A leucine at the end of a helix, flanked by two glycines, marks the site that a nanobody (VHH) approaches on a DUF1659 domain-containing protein from Peribacillus. All structures and binding changes described here are computed, not measured in the lab.

The target's sequence is: MANQTLITSSLQYSVQAGLNDKNEPIFKKKTLPNVKPAATPDQLQQTAQALAGLGKFPLADVTREDVQSINA

The starting binder's sequence is: QVQLQESGGGLVEAGGSLRLSCLGSGLNFRTGARGWFRQAPGKEREFVASIIWIFGDINYADSVKGRFTISRDNAKNTVYLQMSSLKPEDTAVYYCAGLDRNFRLVWGQGTQVTVSS

Predicted complex (target, then binder):
């Protein structure tokens, strides 16, 4: 039976860095590596809010990215 | 946990310089970030500068770019704001903000900067 092993877990968030020529939002993505596998959505949201809060631009989206190997 | 202490505020004439310090305690400085914010009477607290060393980012508000420089000293767990060419509109309480080990915002008590004309 195959299993899987978590390799990396990252928090990604974006901030809105102004508008382009068409008055559409410009987003910049930031990646925080080495997120605890057990981190809850509330903890991840709080982390993104805190990091964006120390930056110049307001927080937009928050996502989590996990990479796993699939082993035989 | 994380405690932030600002110092270096005071009264200075326009055109002068001040260096603010933000000392942190109980913080793992390698994974942290610090920012400076200010609040003038009757106004909202506004962003001044930040250094987010986990991303290698340094940012300044447009109103201070070219006059203020943020830097850090890892050995002293301290972040500085070097303010030059000060103007009366820079008058405010300056606050240091940082992150604890759970990535929650922590604020200092503030230090008054007064720029006389």
């Amino acid at each position: 039976m195959a299993n899987q092993t978590l390799i990396t877990s990252s928090l990604q968030y974006s901030v809105q860095a102004g508008l382009n020529d068409k008055n559409e939002p410009i987003f910049k993505k930031k990646t925080l590596p080495n997120v605890k596998p057990a981190a809850t959505p509330d903890q991840l949201q709080q982390t993104a809010q805190a990091l964006a809060g120390l930056g110049k631009f307001p927080l937009a989206d928050v996502t989590r990215e996990d990479v796993q190997s699939i082993n035989a | 946990q994380v405690q932030l202490q600002e110092s270096g505020g005071g009264l200075v004439e326009a055109g002068g310089s001040l260096r603010l310090s933000c000392l942190g305690s109980g913080l793992n400085f390698r994974t942290g970030a610090r920012g400076w914010f200010r609040q003038a009477p009757g106004k909202e607290r506004e962003f001044v500068a930040s250094i987010i060393w986990i991303f290698g980012d340094i940012n300044y508000a447009d109103s201070v770019k070219g006059r203020f420089t943020i830097s850090r000293d890892n050995a002293k767990n301290t972040v500085y704001l070097q303010m030059s060419s000060l103007k009366p509109e820079d008058t405010a309480v300056y606050y240091c903000a940082g992150l604890d080990r759970n990535f929650r915002l922590v604020w200092g008590q503030g230090t008054q900067v007064t720029v006389s004309s």

Numbering runs sequentially along each chain, not by an antibody scheme. That leucine is target Leu54, and at the start it meets binder Phe37, Leu99 and Leu105. To one side, the binder's CDR3 loop lies along the helix. To the other, binder Asp57 and Asp62 form salt bridges with target Lys30 and Lys56, respectively. Each trial is built on and compared with the baseline, the best design so far.

Does G98I+R104M+L105M leave predicted binding unchanged? No, it goes down sharply, and the starting design remains the baseline. In its CDR3, Gly98 grazes target Leu54, Arg104 rests against target Gln46, and Leu105 covers Leu54. The variant cannot be placed reliably on the target. Isoleucine may crowd a space that glycine leaves open, but the three effects cannot be separated.

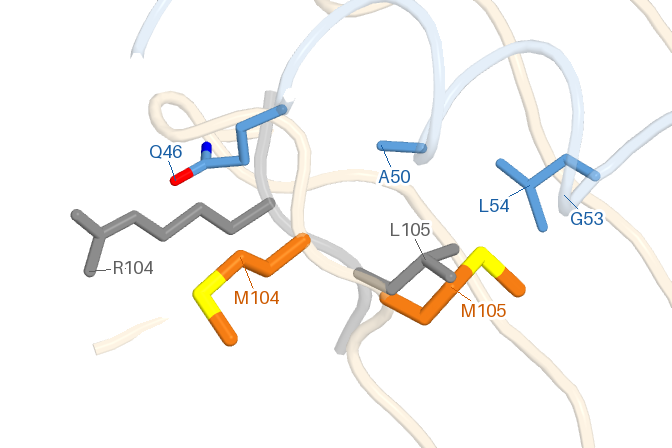
L105M and R104M are overlaid on the earlier pose near target Gln46, Ala50 and Leu54, with old side chains gray, new ones orange and target residues blue. Dashes in these pictures mark polar contacts in a single prediction; the text counts only contacts that most of the models share.

Does A33V+R104W impair predicted binding to the target? Yes, severely, so the pair is dropped. Binder Ala33 in CDR1 only brushes target Leu54, while Arg104 lies against target Gln46. Both substitutions add bulk that may be hard to accommodate, though no dependable pose emerges to show it.

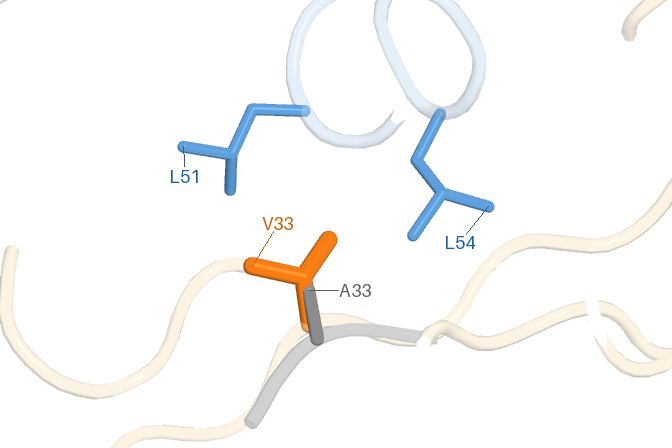
A33V is overlaid on the earlier pose beside target Leu51 and Leu54.

Does L99V+L105A give the target a stronger predicted partner than the baseline? No, a weaker one, and it is not kept. Binder Leu99 touches target Ala50, Leu51 and Leu54, and binder Leu105 helps cover Leu54. The variant's placement is uncertain, but shortening both side chains plausibly leaves this nonpolar helix face less well buried.

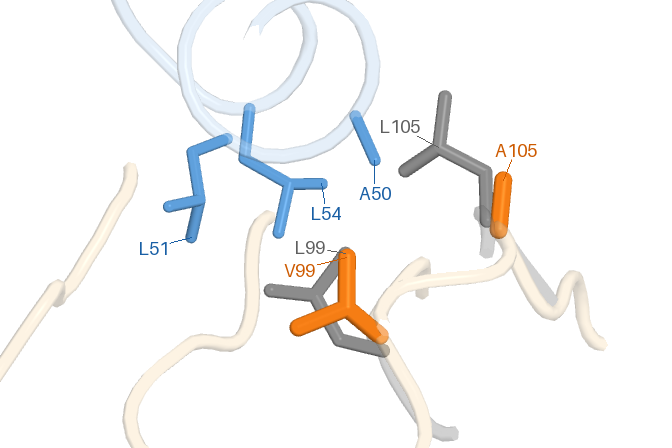
L99V and L105A are shown with target Ala50, Leu51 and Leu54.

Is modelled binding the same after G35A+F103A? No, it falls steeply, and the baseline stands. Binder Phe103 bridges target Leu32 on a strand and Thr47 and Leu51 on the helix, a span too wide for alanine. Binder Gly35, at the edge of target Leu54, gains a methyl group. Either lost packing or added crowding could explain why the variant has no clear pose.

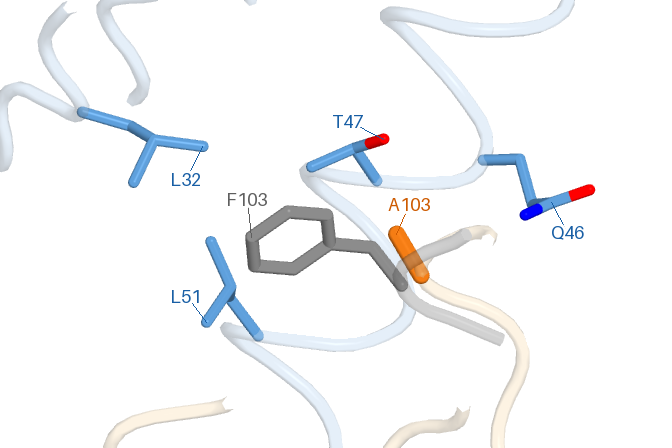
F103A is overlaid on the earlier pose near target Leu32, Thr47 and Leu51.

Is F55W+R104E expected to impair binding? Yes, it is, and both substitutions are discarded. Binder Phe55 in CDR2 nestles among target Tyr13, Lys30, Thr31 and Leu51, where tryptophan may be too large. R104E meanwhile reverses a charge beside target Gln46. With no trustworthy pose for the variant, neither explanation can be confirmed.

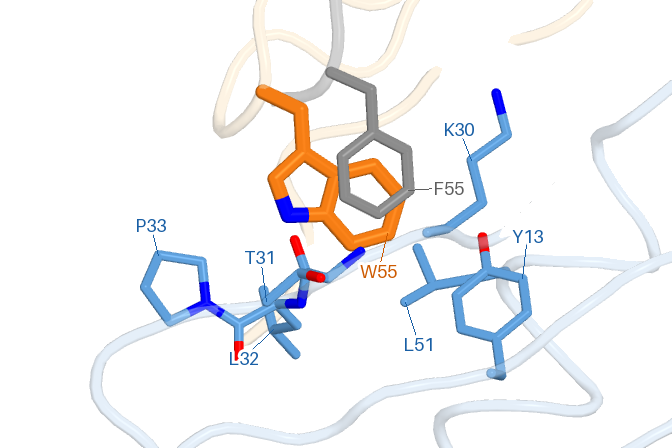
F55W is shown among target Tyr13, Lys30, Thr31 and Leu51.

Does I52Y+N102S+F103Y make a stronger predicted partner for the target? Yes, a far stronger one, which becomes the baseline. Binder Ile52 in CDR2 only skims target Leu51, Leu54 and Gly55. Tyr52 presses against them and hydrogen-bonds to the backbone of Leu51 and Gly55. A helix end exposes backbone groups, so a ring tipped with a hydroxyl suits it well.

Binder Tyr103 keeps the contacts of phenylalanine, Ser102 gives up a faint touch on target Gln46 and Thr47, and binder Ser50 loses its hydrogen bond to the Leu54 backbone. Tyr52 is the likeliest source of the gain, although it is not tested alone.

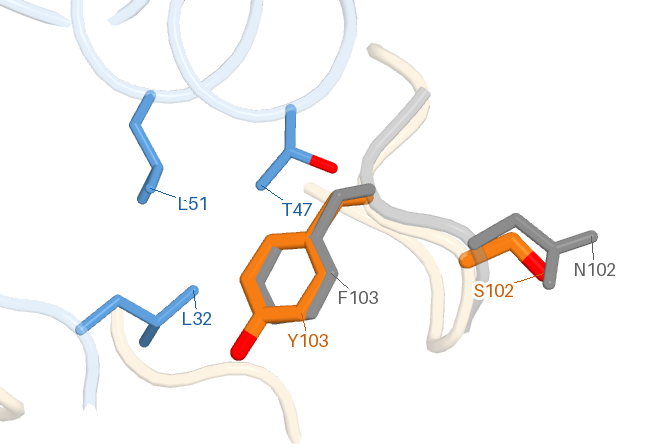
F103Y and N102S are shown with target Leu32, Thr47 and Leu51.

Does G35Y+Y103F leave computed binding where it is? No, it drops a long way, and the pair is rejected. Binder Tyr103 lies against target Leu32, Thr47 and Leu51, as phenylalanine does in the starting design. Suspicion therefore leans toward the large ring replacing binder Gly35 next to target Leu54, but the variant yields no reliable pose, and the lost hydroxyl may matter too.

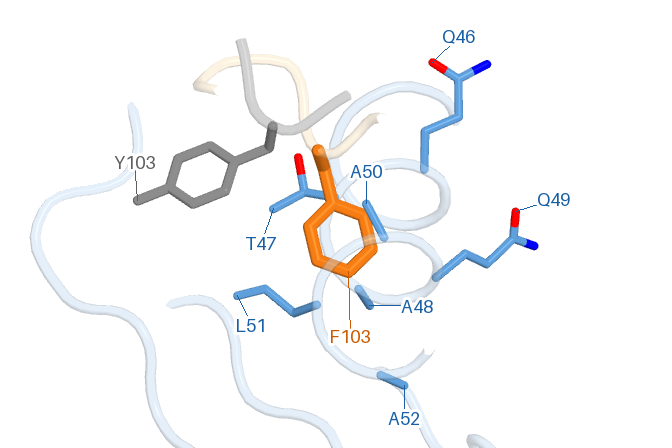
Y103F is overlaid on the earlier pose along target residues Gln46 to Ala52.

Does R34I+L105I impair predicted binding? No, it improves it, and both substitutions are carried forward. Binder Leu105 touches target Ala50 and Leu54, and Ile105 reaches Gly53 as well, perhaps because its branching fits the flat surface there. Binder position 34 loses a marginal contact with Leu54, while binder Tyr103 gains a backbone hydrogen bond to target Gln46. Either substitution may contribute.

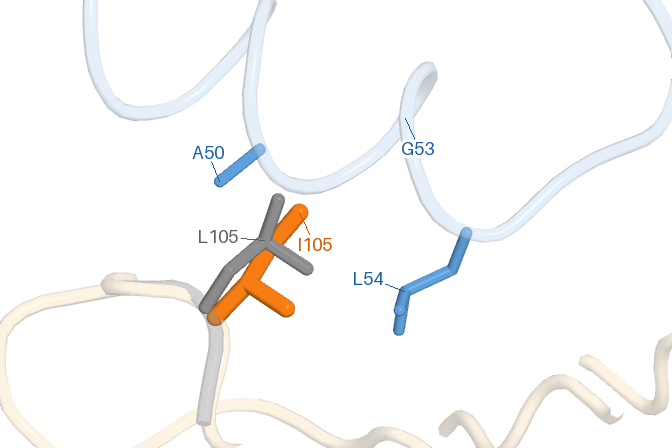
L105I is shown against target Ala50, Gly53 and Leu54.

Does Y52I+R101S offer the target a stronger modelled partner than this baseline? No, a weaker one, so Tyr52 stays. Isoleucine loses the hydrogen bonds to target Leu51 and Gly55 and most of the packing, and binder Ile105 slips off target Gly53. New hydrogen bonds from binder Ser50 and Ser102, and a contact between binder Phe55 and target Thr31, apparently do not compensate. Binder position 101 has no lasting contact either way, which points to the missing tyrosine.

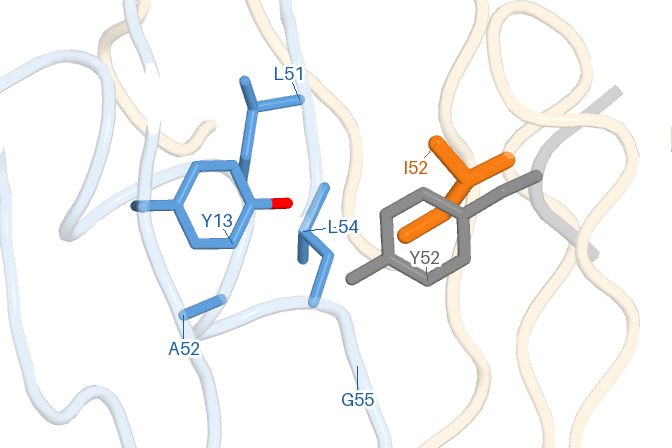
Y52I is shown with target Leu51, Leu54 and Gly55.

Does F29S+W53E leave predicted binding unchanged? No, it goes up, and this variant becomes the baseline. Neither binder position holds a stable contact before or after, so direct contacts do not explain the gain. Nearby, binder Arg30 gains a hydrogen bond to the backbone of target Pro33, and binder Thr31 settles on target Leu51 as Tyr103 leaves it. Removing the aromatic side chains may let CDR1 sit differently.

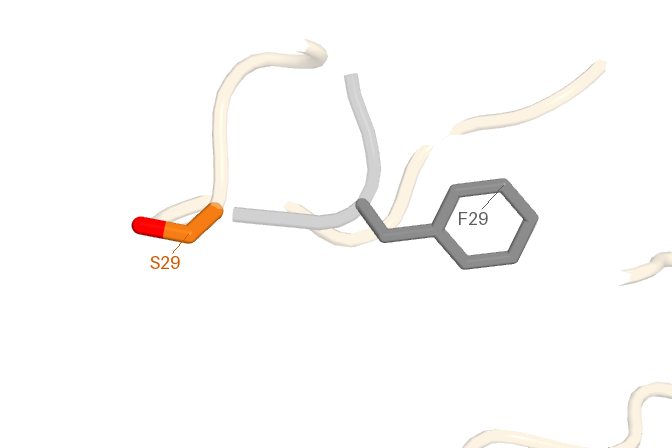
F29S is shown with the old binder laid onto the new pose and no target residue near enough to draw.

Does G35Q+Y103T harm computed binding? Yes, badly, and the baseline is retained. Binder Tyr103 covers target Leu32 and Thr47, and its backbone bonds to Gln46. Threonine offers much less surface, while glutamine needs far more room than binder Gly35 beside target Leu54. Either could account for the lack of a well-defined pose.

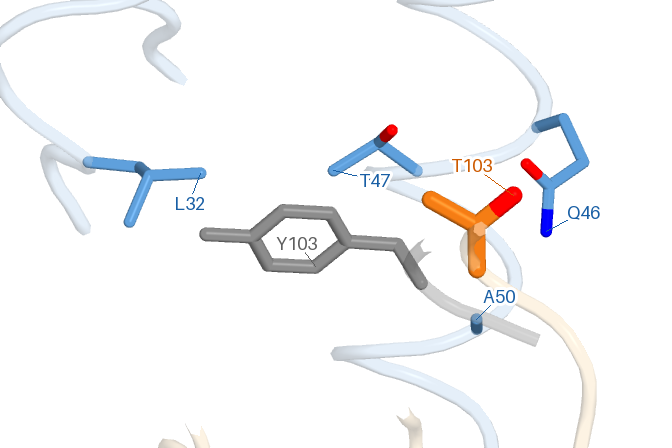
Y103T is overlaid on the earlier pose near target Leu32, Gln46 and Thr47.

Is Y52A+I105L predicted to give the target a stronger partner? No, a weaker one, and it is set aside. Binder Ala52 keeps none of the tyrosine's contacts with target Leu51, Leu54 and Gly55. Binder Leu105 still meets target Ala50 and Leu54 but misses Gly53. Both substitutions uncover the helix end, and the larger loss of contact is at position 52.

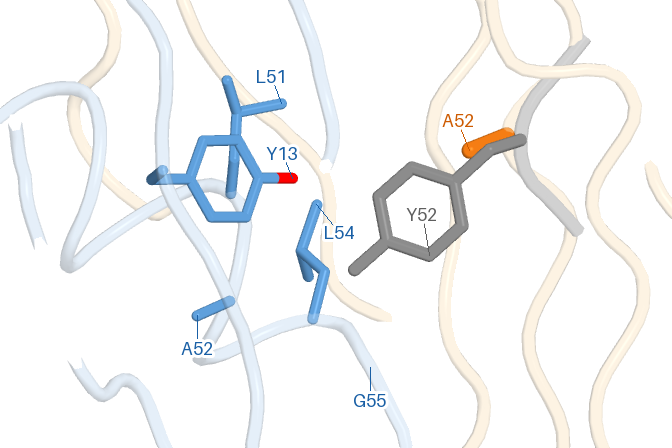
Y52A is shown with target Leu51, Leu54 and Gly55.

Does modelled binding hold steady with L99M+R104T+I105Q? No, it goes down, and none of the three is kept. Binder Met99 retains leucine's contacts with target Ala50, Leu51 and Leu54, and Thr104 loses only a glancing touch on target Gln46. Binder Gln105 gains a hydrogen bond to the Ala50 backbone but leaves target Gly53, while binder Tyr103 loses its bond to Gln46. The new bond may not repay the cost of putting a polar amide on a nonpolar patch.

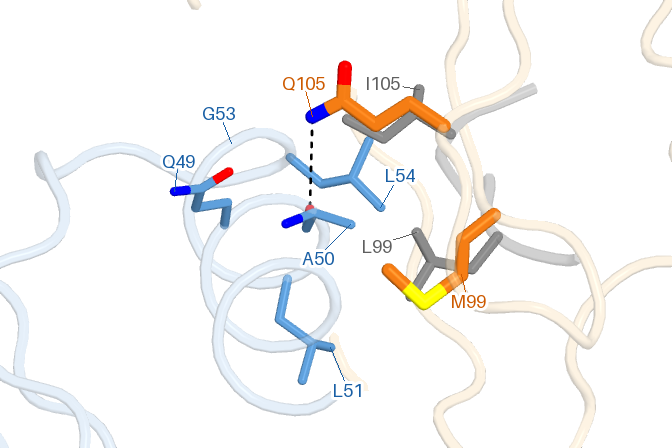
I105Q and L99M are shown with target Ala50, Leu51, Gly53 and Leu54.

Does F55A+L99F impair predicted binding? Yes, greatly, and the baseline holds. F55A removes the binder ring that rests on target Tyr13 and Lys30. L99F puts a rigid ring where leucine fits against target Ala50, Leu51 and Leu54. No convincing pose results, so a gap at one spot and crowding at the other remain inferences.

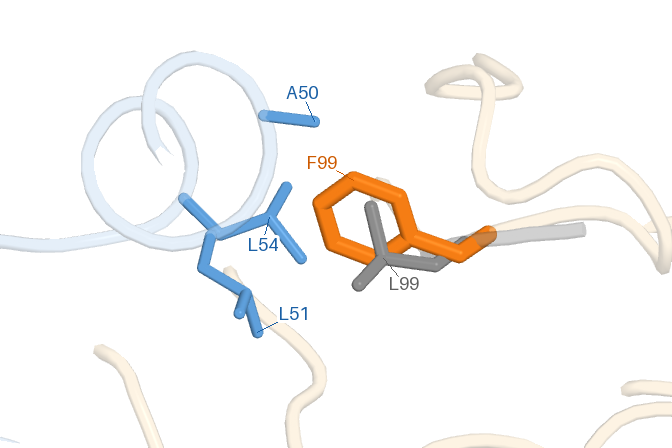
L99F is overlaid on the earlier pose against target Ala50, Leu51 and Leu54.

Does N59S+A97G give the target a stronger computed partner than the baseline? No, a roughly equivalent one, and it is not adopted. Binder Ser59 leans on target Lys56 as asparagine does, and binder Gly97, like alanine, hardly reaches target Leu54. Both positions appear to tolerate these smaller residues.

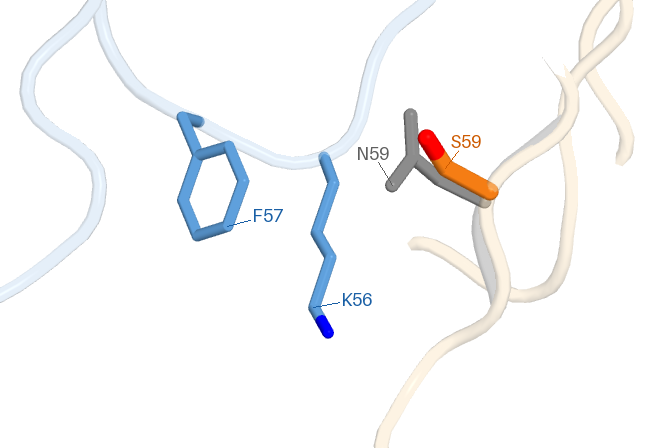
N59S is shown beside target Lys56 and Phe57.

Does A33N+Y103F leave expected binding unchanged? No, it goes down heavily, and the pair is dropped. The contacts do not explain this: binder Phe103 keeps the packing on target Leu32 and Thr47 and the backbone bond to Gln46, while binder Asn33 merely brushes target Leu51 and Leu54. A polar group near those leucines could be costly, as could the missing hydroxyl.

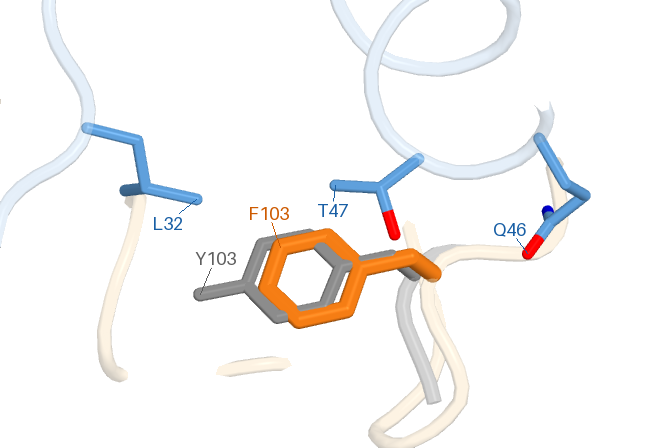
Y103F is shown with target Leu32, Gln46 and Thr47.

Is S50I+Y103R+I105V predicted to impair binding? Yes, strongly, so the baseline stays. Binder Ser50 sits at the fringe of target Leu54, Gly55 and Lys56, where isoleucine may not fit. Arginine brings a charge to the ring's place on target Leu32 and Thr47, and valine has less reach toward target Ala50, Gly53 and Leu54. The variant's pose is too uncertain to apportion the loss.

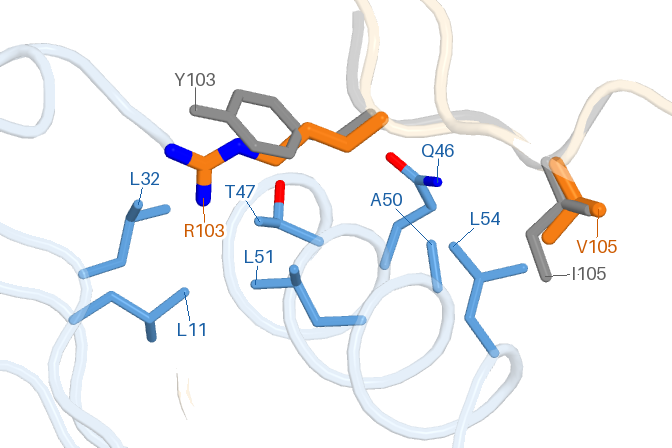
Y103R and I105V are overlaid on the earlier pose near target Leu32, Thr47, Ala50 and Leu54.

Does Y52V+D57Y make a stronger modelled partner for the target? No, a much weaker one, which is discarded. Valine lacks the length and the hydroxyl with which binder Tyr52 reaches the backbone of target Leu51 and Gly55. D57Y removes the charge that pairs with target Lys30. Both losses plausibly matter, though the variant cannot be positioned with confidence.

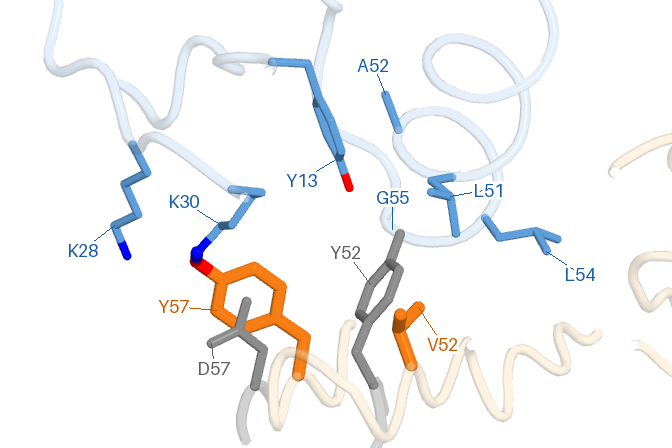
Y52V and D57Y are shown with target Lys30, Leu51, Leu54 and Gly55.

Is predicted binding unchanged by G35Y+N59F? No, it falls sharply, and neither substitution is kept. Large rings replace binder Gly35 near target Leu54 and binder Asn59 against target Lys56, and no settled pose is found. Every variant that replaces Gly35 fares this way, which suggests a lack of room, although each also carries another substitution.

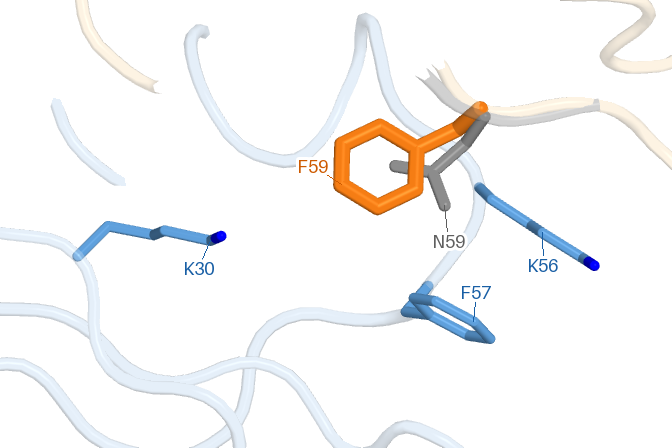
N59F is overlaid on the earlier pose near target Lys30, Lys56 and Phe57.

The best design overall carries F29S+R34I+I52Y+W53E+N102S+F103Y+L105I. It is predicted to bind far better than the starting design, and its interface is modelled with confidence.

Its sequence is: QVQLQESGGGLVEAGGSLRLSCLGSGLNSRTGAIGWFRQAPGKEREFVASIYEIFGDINYADSVKGRFTISRDNAKNTVYLQMSSLKPEDTAVYYCAGLDRSYRIVWGQGTQVTVSS

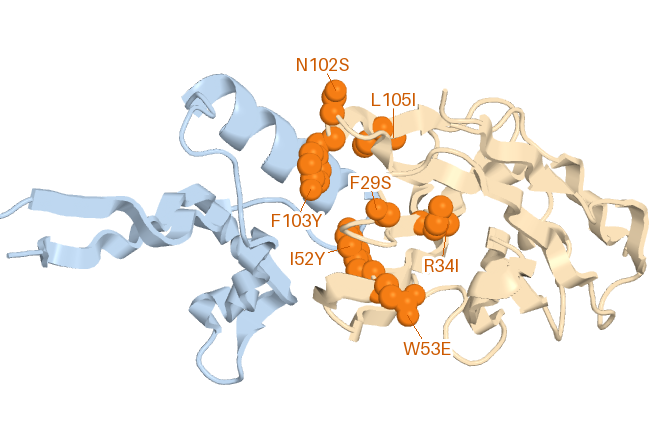
The whole final complex is shown with the target pale blue, the binder pale orange and the side chains that differ from the start as orange spheres.

The predictions favor a binder that covers the target's nonpolar helix face, at Ala50, Leu51 and Leu54, with closely fitted hydrophobic side chains. Here those are binder Phe37, Leu99 and Ile105, the last also reaching target Gly53. At binder position 52 they favor tyrosine, which both covers the helix end and hydrogen-bonds to its backbone. They also favor tyrosine at binder position 103, over target Leu32 and Thr47, although the contacts show no clear role for its hydroxyl.

Around that core, the favored design keeps binder Phe55 against target Tyr13 and Lys30, binder Phe47 against target Gly55 and Lys56, and the acidic Asp57 and Asp62 opposite the two target lysines. Binder Arg30 and Thr31 add contacts from CDR1, which appear when positions 29 and 53 become polar.

The predictions argue against adding a side chain at binder Gly35, enlarging Ala33, removing the rings at 52, 55 or 103, and making 105 short or polar. No variant that replaces Leu99 matches its baseline either. Because every trial combines substitutions, these preferences are inferences, firmest where several trials agree.